# Antibody Fv designs against a conserved domain protein from Clostridia

The target is a conserved domain protein from Clostridia, or possibly one domain of it.

Target sequence: MMYDVYRSLEEFIEDLETIREIEFEYNGKDYSLSYFEKVHIAEYDKPETHKEYDTIEEFLNEFKIDGIPIKELATKIKVIFH

Starting Fv, numbered sequentially along each chain: VH: QVQLQESGPGLVKPSETLSLTCTVSGFPIHLESNHWVRQAPGKGLEWLGVIDLFGDTHYNTPFTSRLTISVDTSKNQFSLKLSSVTAADTAVYYCARGFGRLFSHWGQGTLVTVSS VL: EIVLTQSPDFQSVTPKEKVTITCRASQSVSSRLHWYQQKPDQSPKLLIKHANRLQSGIPSRFSGSGSGTDFTLTINSLEAEDAATYYCQQSGSYPLTFGQGTKLEIK

Structure prediction before any mutation:
């Protein structure tokens, strides 16, 4: 099965702004990411991991997986659904 | 833990409106899509419709004139109203939700019988 | 509307055997095909999402494959508790639709 990956951070940002609903995998964990008024992210089916951010910029700089900001992972996440 | 529970009358008279509420606990209702699915006795699953995380509704074609799905975010509930019911609407009604137009969580289901 | 046709409608199976169930879509749904298990008098339970991704908490003997129009659910070593009805569901377009179901019984 083939996986989609973003070619750049800019492509990730554009997708989040336009499609606004993304499921992705990184390092064996699935994440649900959405953007409506605020950015919402959680590990899939684990509501206790839910975090929200007022802006996409805040999300990009402050949400981290294994200590790495998501903006540095944009081309490494495997896109399951967008 | 995310949990869904259907509530409402189990018996509805023909021509009246079937009304059900799904109470969601453990996760905000507006962050995923919320669906209604039914199953007539001994039959398969039938998707009825959704109110999505953007507040938009989509209904299955046979139900477009009779079905209304709505949310009450302050109560973390979403509801189904199906008007002008007949015996053909007798079924177990499930609320269901998930990310990506699939159903990761289901209520336990409630049987609604349409009978005089 | 996308029609999903499952095969077989019914299968009687022996524990520890490999079981395959197919789902064919009337038009491409890409990878937007999901599998559910329903035991008698219970709600459906999600097994496989997006054709081949195992849902959290589901035993690894379940797997899914396929893309486009042809999809398969596999149970590699059937256990008695797997007796149930299995449904595929597509999310490629509205309305969302289910296959007619495949009932598995234990011999």
């Amino acid at each position: 099965m083939m996986y989609d990956v973003y070619r750049s951070l800019e492509e990730f940002i554009e997708d989040l702004e336009t499609i606004r609903e993304i499921e992705f995998e990184y390092n064996g964990k699935d994440y649900s990411l959405s953007y409506f008024e605020k950015v919402h992210i959680a590990e899939y089916d684990k509501p206790e991991t839910h975090k929200e951010y007022d802006t996409i910029e805040e999300f990009l700089n402050e949400f981290k997986i294994d200590g790495i900001p998501i903006k540095e992972l944009a081309t490494k996440i495997k896109v399951i659904f967008h | 833990q995310v949990q869904l529970q259907e509530s409402g009358p189990g018996l509805v008279k023909p021509s009246e409106t079937l009304s059900l509420t799904c109470t969601v606990s453990g996760f905000p209702i507006h962050l995923e899509s919320n669906h209604w699915v039914r199953q007539a006795p001994g039959k398969g699953l039938e998707w009825l419709g959704v109110i999505d995380l953007f507040g938009d509704t989509h209904y299955n074609t046979p139900f477009t004139s009779r079905l209304t799905i709505s949310v009450d975010t302050s109560k973390n509930q979403f509801s189904l109203k199906l008007s002008s019911v007949t015996a053909a609407d007798t079924a177990v009604y499930y609320c269901a939700r998930g990310f990506g137009r699939l159903f990761s969580h289901w209520g336990q289901g409630t049987l609604v019988t349409v009978s005089s | 509307e996308i029609v999903l046709t499952q095969s077989p409608d019914f299968q009687s199976v022996t524990p520890k055997e490999k079981v395959t169930i197919t789902c064919r879509a009337s038009q491409s749904v890409s990878s937007r095909l999901h599998w559910y298990q329903q035991k008698p008098d219970q709600s459906p339970k999600l097994l496989i999402k997006h054709a081949n991704r195992l849902q959290s908490g589901i035993p690894s003997r379940f797997s899914g494959s396929g893309s486009g129009t042809d999809f398969t659910l596999t149970i590699n070593s059937l256990e008695a508790e797997d007796a149930a009805t299995y449904y595929c569901q597509q999310s490629g377009s509205y309305p969302l639709t289910f296959g007619q179901g495949t009932k598995l019984e234990i011999k």

All structures and binding outcomes described here are computed predictions, not measurements.

## Around the target's acidic residues

What does VL K49H do to a framework position whose lysine forms salt bridges with target E23 and D30 and rests against Y44? The mutation is predicted to be damaging, so the starting design remains the current lead. No reliable binding pose emerges. Histidine is shorter and mostly uncharged, and probably cannot hold both carboxylates.

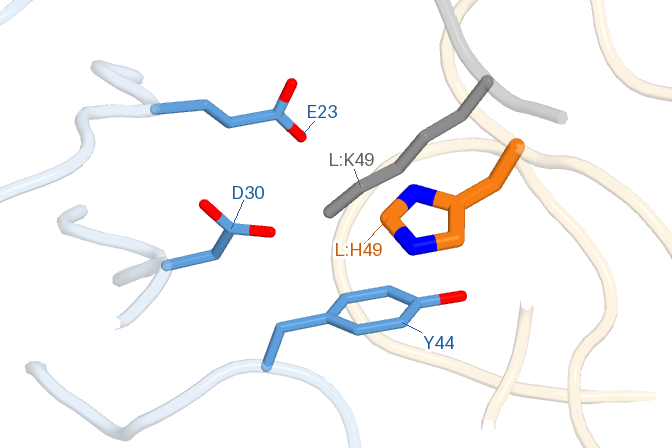
VL K49H beside target E23, D30 and Y44, with the old side chain in gray, the new one in orange and target residues in blue. Only one of the repeated predictions is pictured each time, with dashes for its possible hydrogen bonds; the text follows the consensus of the predictions, so the two can differ.

How do VH S104D and VL R53Q fare together, when the serine grazes target Y44 and D45 and the arginine pairs with E25 and D30 and touches I80? This design is predicted to be damaging. The pose shifts, VL Q53 has no lasting contact, and VH D104 hydrogen-bonds to target Y44 but lies near the like charge of D45. Lost salt bridges and new repulsion may both contribute.

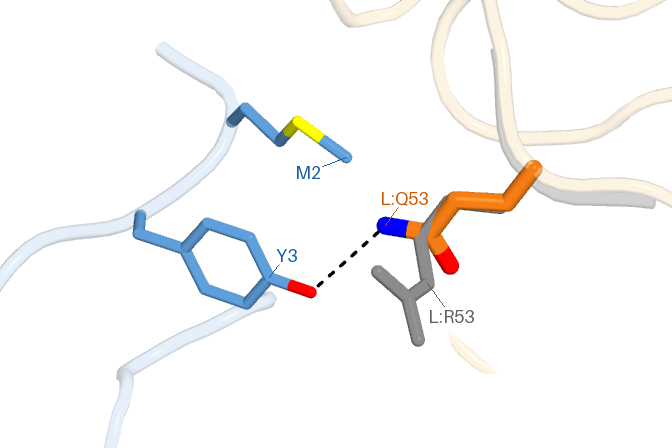
VL R53Q with target M2 and Y3, the old binder overlaid on the new pose.

## CDR-H2, CDR-H3 and their neighbors

What about VH L53Y, at a CDR-H2 leucine that only brushes target E21, S34 and F36? It is predicted to be severely damaging. The model cannot place the Fv with confidence, perhaps because there is too little room for a tyrosine ring.

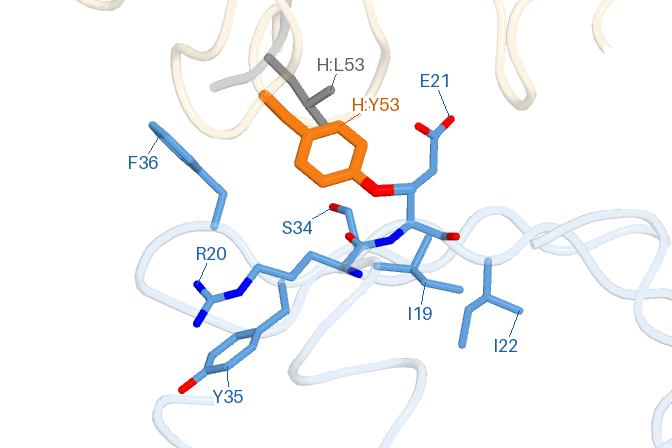
VH L53Y among target residues including E21, S34 and F36.

What follows from VH F99L, where the CDR-H3 phenylalanine lies across target strand residues E21 to E23 and S32 to S34 and reaches Y44? The prediction is that it is strongly damaging. No dependable pose remains, which suggests that a branched hydrophobic side chain cannot stand in for the flat ring.

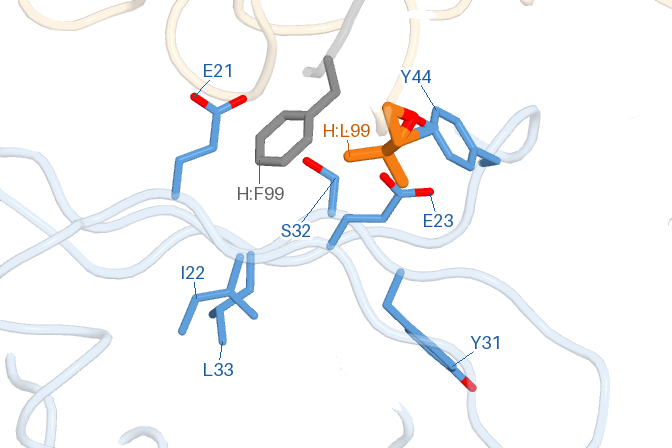
VH F99L facing target E21, I22, E23, S32, L33 and Y44.

And VH F99G, which takes the side chain off those strands altogether? It is predicted to be damaging, though by a smaller margin than leucine. The packing disappears, leaving a backbone hydrogen bond to target Y44. Both results point to a need for the ring, but the contacts do not clearly explain why glycine costs less.

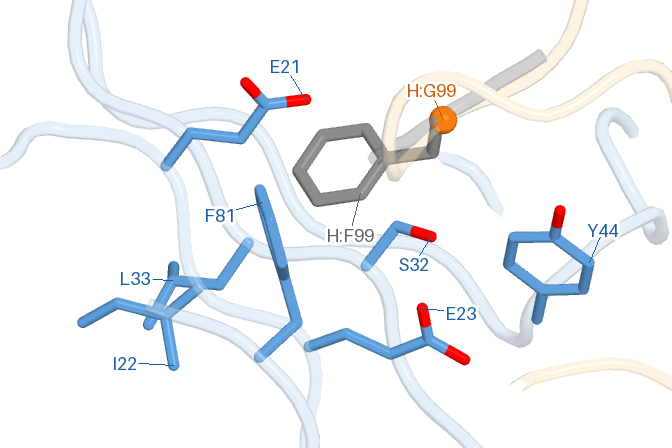
VH F99G with target E21 to E23, S32, L33, Y44 and F81.

How does VL H50F affect a CDR-L2 site where histidine hydrogen-bonds to target E23 and leans on I80 and F81? The swap is predicted to be highly damaging, and the binding pose becomes uncertain. Phenylalanine keeps a ring but has no hydrogen-bonding nitrogen, so target E23 probably loses a needed partner.

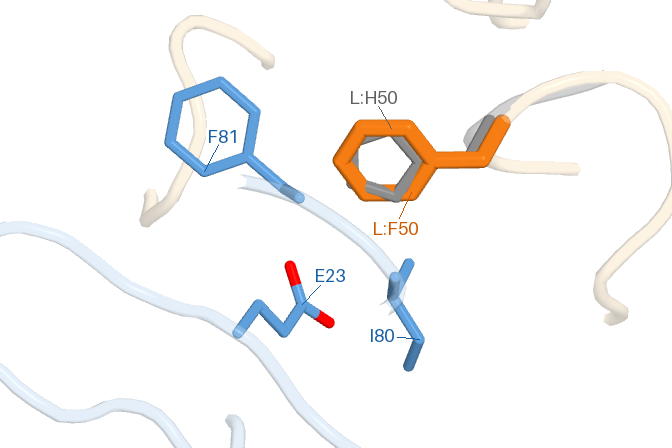
VL H50F, overlaid on the earlier pose, near target E23, I80 and F81.

What happens with VH F54E, at the CDR-H2 ring that sits against target R20 and F36? This mutation is predicted to be strongly damaging, with no trustworthy pose. Although glutamate could in principle pair with the arginine, that apparently does not replace aromatic packing.

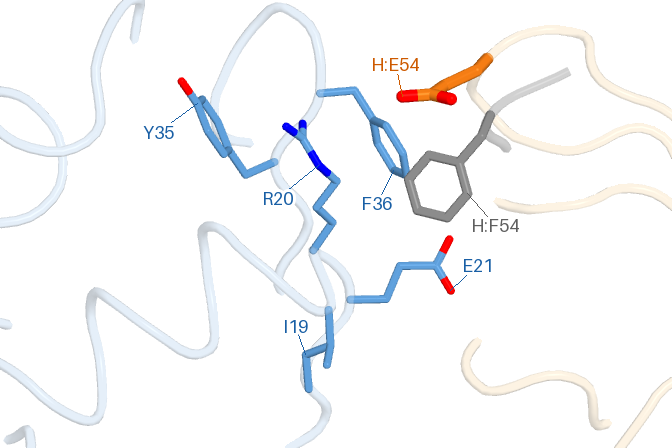
VH F54E near target I19, R20, E21, Y35 and F36.

How does the neutral VH F54Q do at the same contact with target R20 and F36? It too is predicted to be strongly damaging, and again the Fv cannot be placed reliably. Since acid and amide fare alike, the likely cause is the missing ring more than the charge.

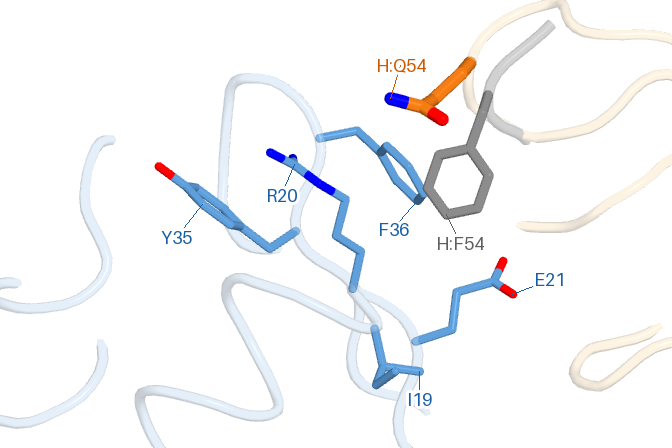
VH F54Q near target I19, R20, E21, Y35 and F36.

What if VH L31S, at a CDR-H1 leucine touching target H40 and H50, accompanies VH F99T at the ring covering the strands? Together they are predicted to be severely damaging. No convincing complex forms in the model. Each trades a hydrophobic contact for a small polar side chain, and this design cannot separate their effects.

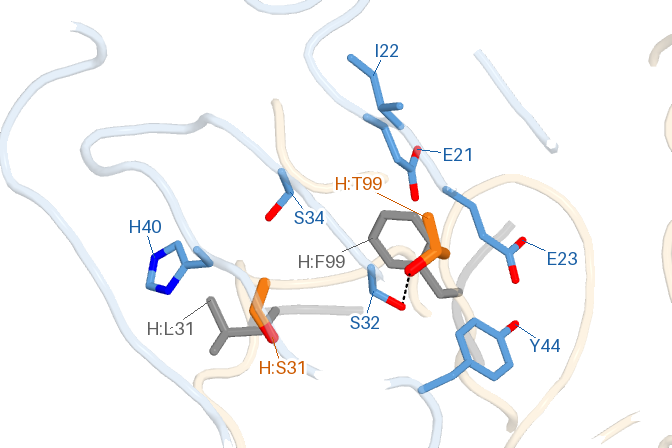
VH F99T and VH L31S with target E21 to E23, S32, S34, H40 and Y44.

What does VL K49W make of the lysine's site beside target E23, D30 and Y44? Tryptophan is predicted to be highly damaging and leaves the pose unresolved. Like histidine, it lacks the flexible positive side chain these acids seem to need, and its bulk may add to the cost.

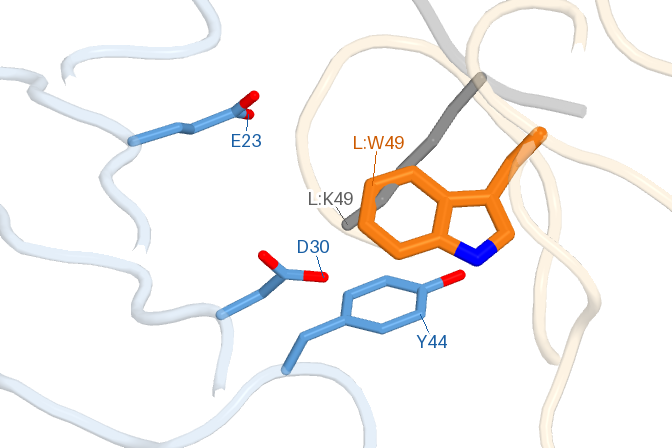
VL K49W beside target E23, D30 and Y44.

## CDR-H3 and CDR-H1

What comes of VH G100A, which adds a methyl group to a CDR-H3 glycine that skims target E21 and F81? It is predicted to be strongly advantageous, and this design becomes the current lead. The alanine packs against target F81 and makes a backbone hydrogen bond to E21. Elsewhere, VH F27 gains contact with target H50, while VH F99 loses touch with target Y44. The methyl plausibly fills a small gap and steadies the loop.

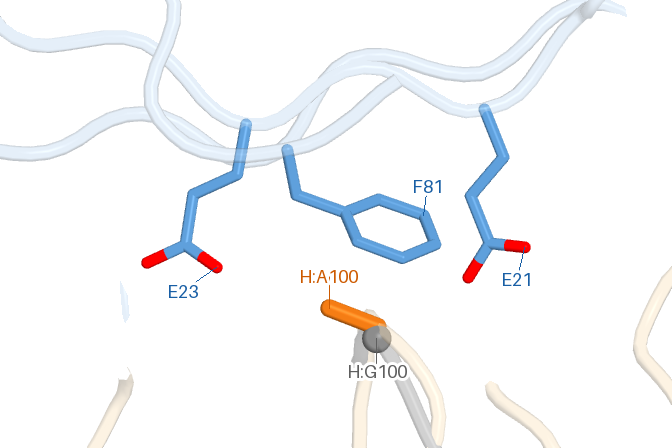
VH G100A with target E21, E23 and F81.

With that alanine in place, how does VH L31Q fare at the leucine resting on target H40 and H50? Against the current lead, it is predicted to be very damaging. No clear pose is found, possibly because a polar amide suits the histidine rings less than a hydrophobic side chain does.

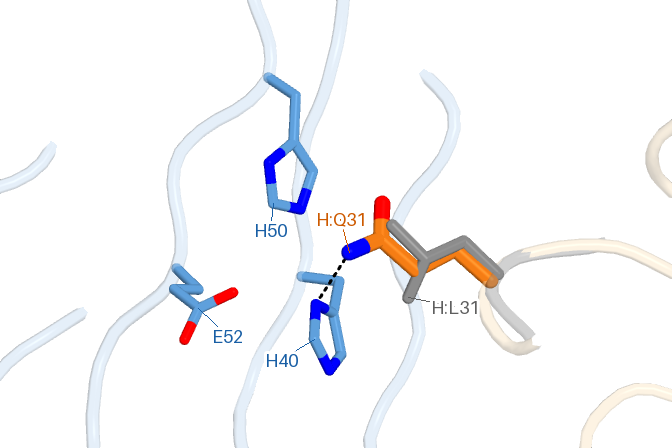
VH L31Q near target H40, H50 and E52.

What about VH L31S alone, at the same contact with target H40 and H50? This is also predicted to be very damaging. Serine only grazes target S34 and H50, and a new contact between VH P28 and target H50 evidently does not compensate. Both polar replacements suggest that leucine's nonpolar surface matters.

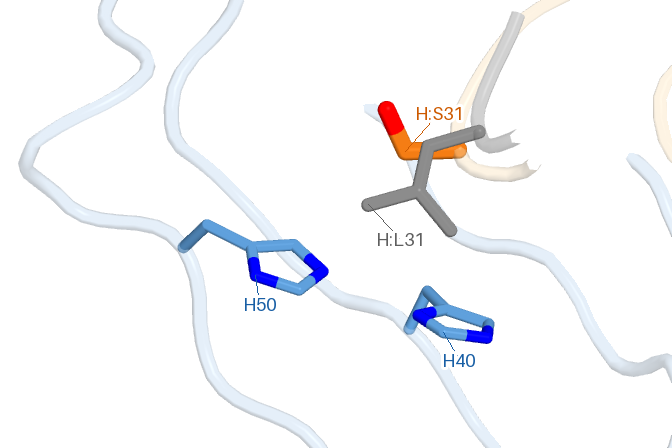
VH L31S near target H40 and H50.

## The VL loops, CDR-H3 and CDR-H2

What is the effect of VL R32N, where the CDR-L1 arginine lies against target F81 and hydrogen-bonds to the backbone of H82? The mutation is predicted to be advantageous and joins VH G100A in the current lead. Asparagine makes only faint contact with target F81, and VH V2 no longer touches target P47. These lost contacts do not explain the gain.

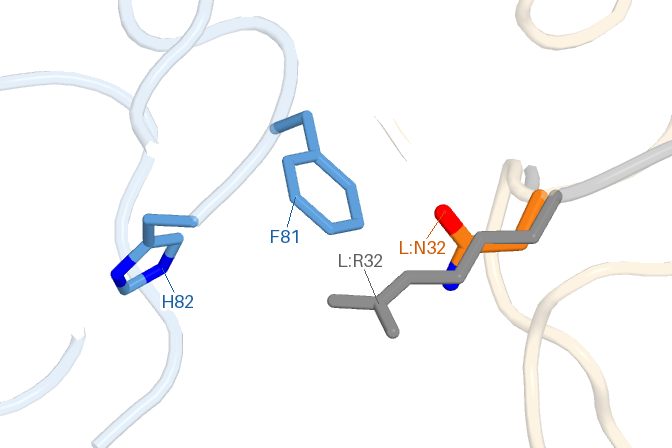
VL R32N beside target F81 and H82.

How about VL S56T, at a CDR-L2 serine with no persistent target contact? It is predicted to be tolerated, leaving the design about level with the current lead, and is not carried forward. Threonine just brushes target D45, probably too lightly to matter.

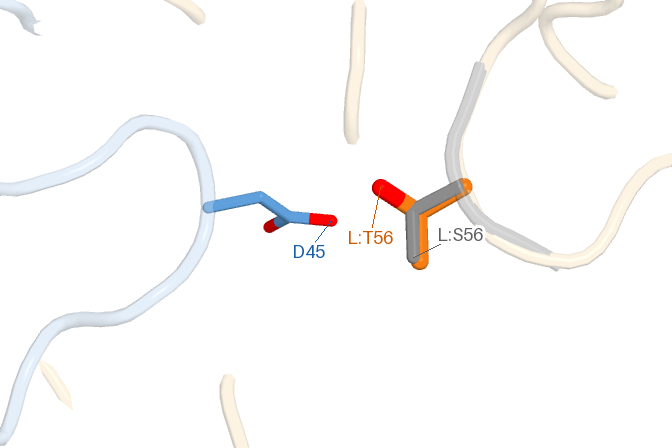
VL S56T beside target D45.

What do VH S104G and VL S91G do together, when the CDR-H3 serine scarcely meets target Y44 and the CDR-L3 serine has no stable contact? The pair is predicted to be advantageous, and both enter the current lead. VH G104 still grazes target Y44, VL G91 lightly meets target F81, and VL H50 regains its original packing on that ring. Smaller residues may let their neighbors settle closer, though neither mutation can be credited alone.

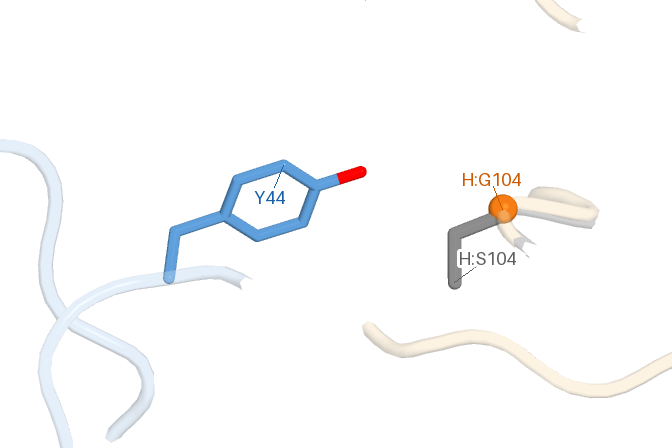
VH S104G beside target Y44.

What does VH L53A do, now that this leucine rests against target E21? It is predicted to be strongly damaging, so the leucine stays. Alanine makes no lasting contact, and the backbone hydrogen bond from VH A100 to target E21 is lost too. Taken with the tyrosine result, this suggests a site sized for leucine, which may help hold target E21 in position.

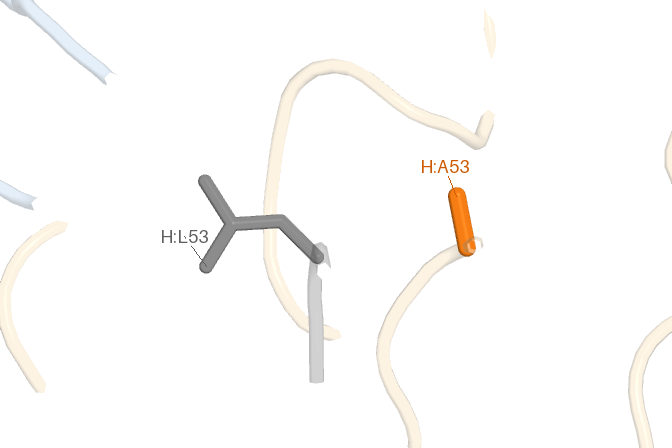
VH L53A with the old binder overlaid on the new pose and no target residue near enough to draw.

## The whole interface

The best design of the series carries VH G100A, VH S104G, VL R32N and VL S91G. Together these are predicted to be strongly advantageous over the start, with a confidently modelled interface.

Its sequence: VH: QVQLQESGPGLVKPSETLSLTCTVSGFPIHLESNHWVRQAPGKGLEWLGVIDLFGDTHYNTPFTSRLTISVDTSKNQFSLKLSSVTAADTAVYYCARGFARLFGHWGQGTLVTVSS VL: EIVLTQSPDFQSVTPKEKVTITCRASQSVSSNLHWYQQKPDQSPKLLIKHANRLQSGIPSRFSGSGSGTDFTLTINSLEAEDAATYYCQQGGSYPLTFGQGTKLEIK

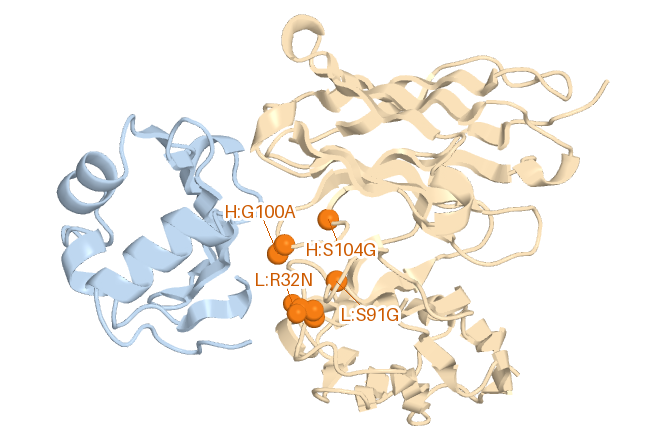
The final complex, with the target in pale blue, the Fv in pale orange and side chains that differ from the start as orange spheres.

On VH, the predictions favor hydrophobic residues of particular shapes: the ring of F99 across the target's strands, F54 against target R20 and F36, L31 on target H40 and H50, and L53 beside target E21. Alanine is preferred to glycine at VH 100, between target E21 and F81.

On VL, they favor long, positive side chains at K49 and, less certainly, R53, facing target E23, E25 and D30. VL 50 appears to need a ring that can also hydrogen-bond to target E23. Smaller residues are preferred nearby: asparagine at VL 32, and glycines at VH 104 and VL 91 as a pair.

The predictions argue against removing the VH aromatic rings, making VH 31 polar, enlarging or shrinking VH 53, or giving up the VL salt bridges. An acidic residue near target D45 is also suspect, although it appears only alongside another mutation.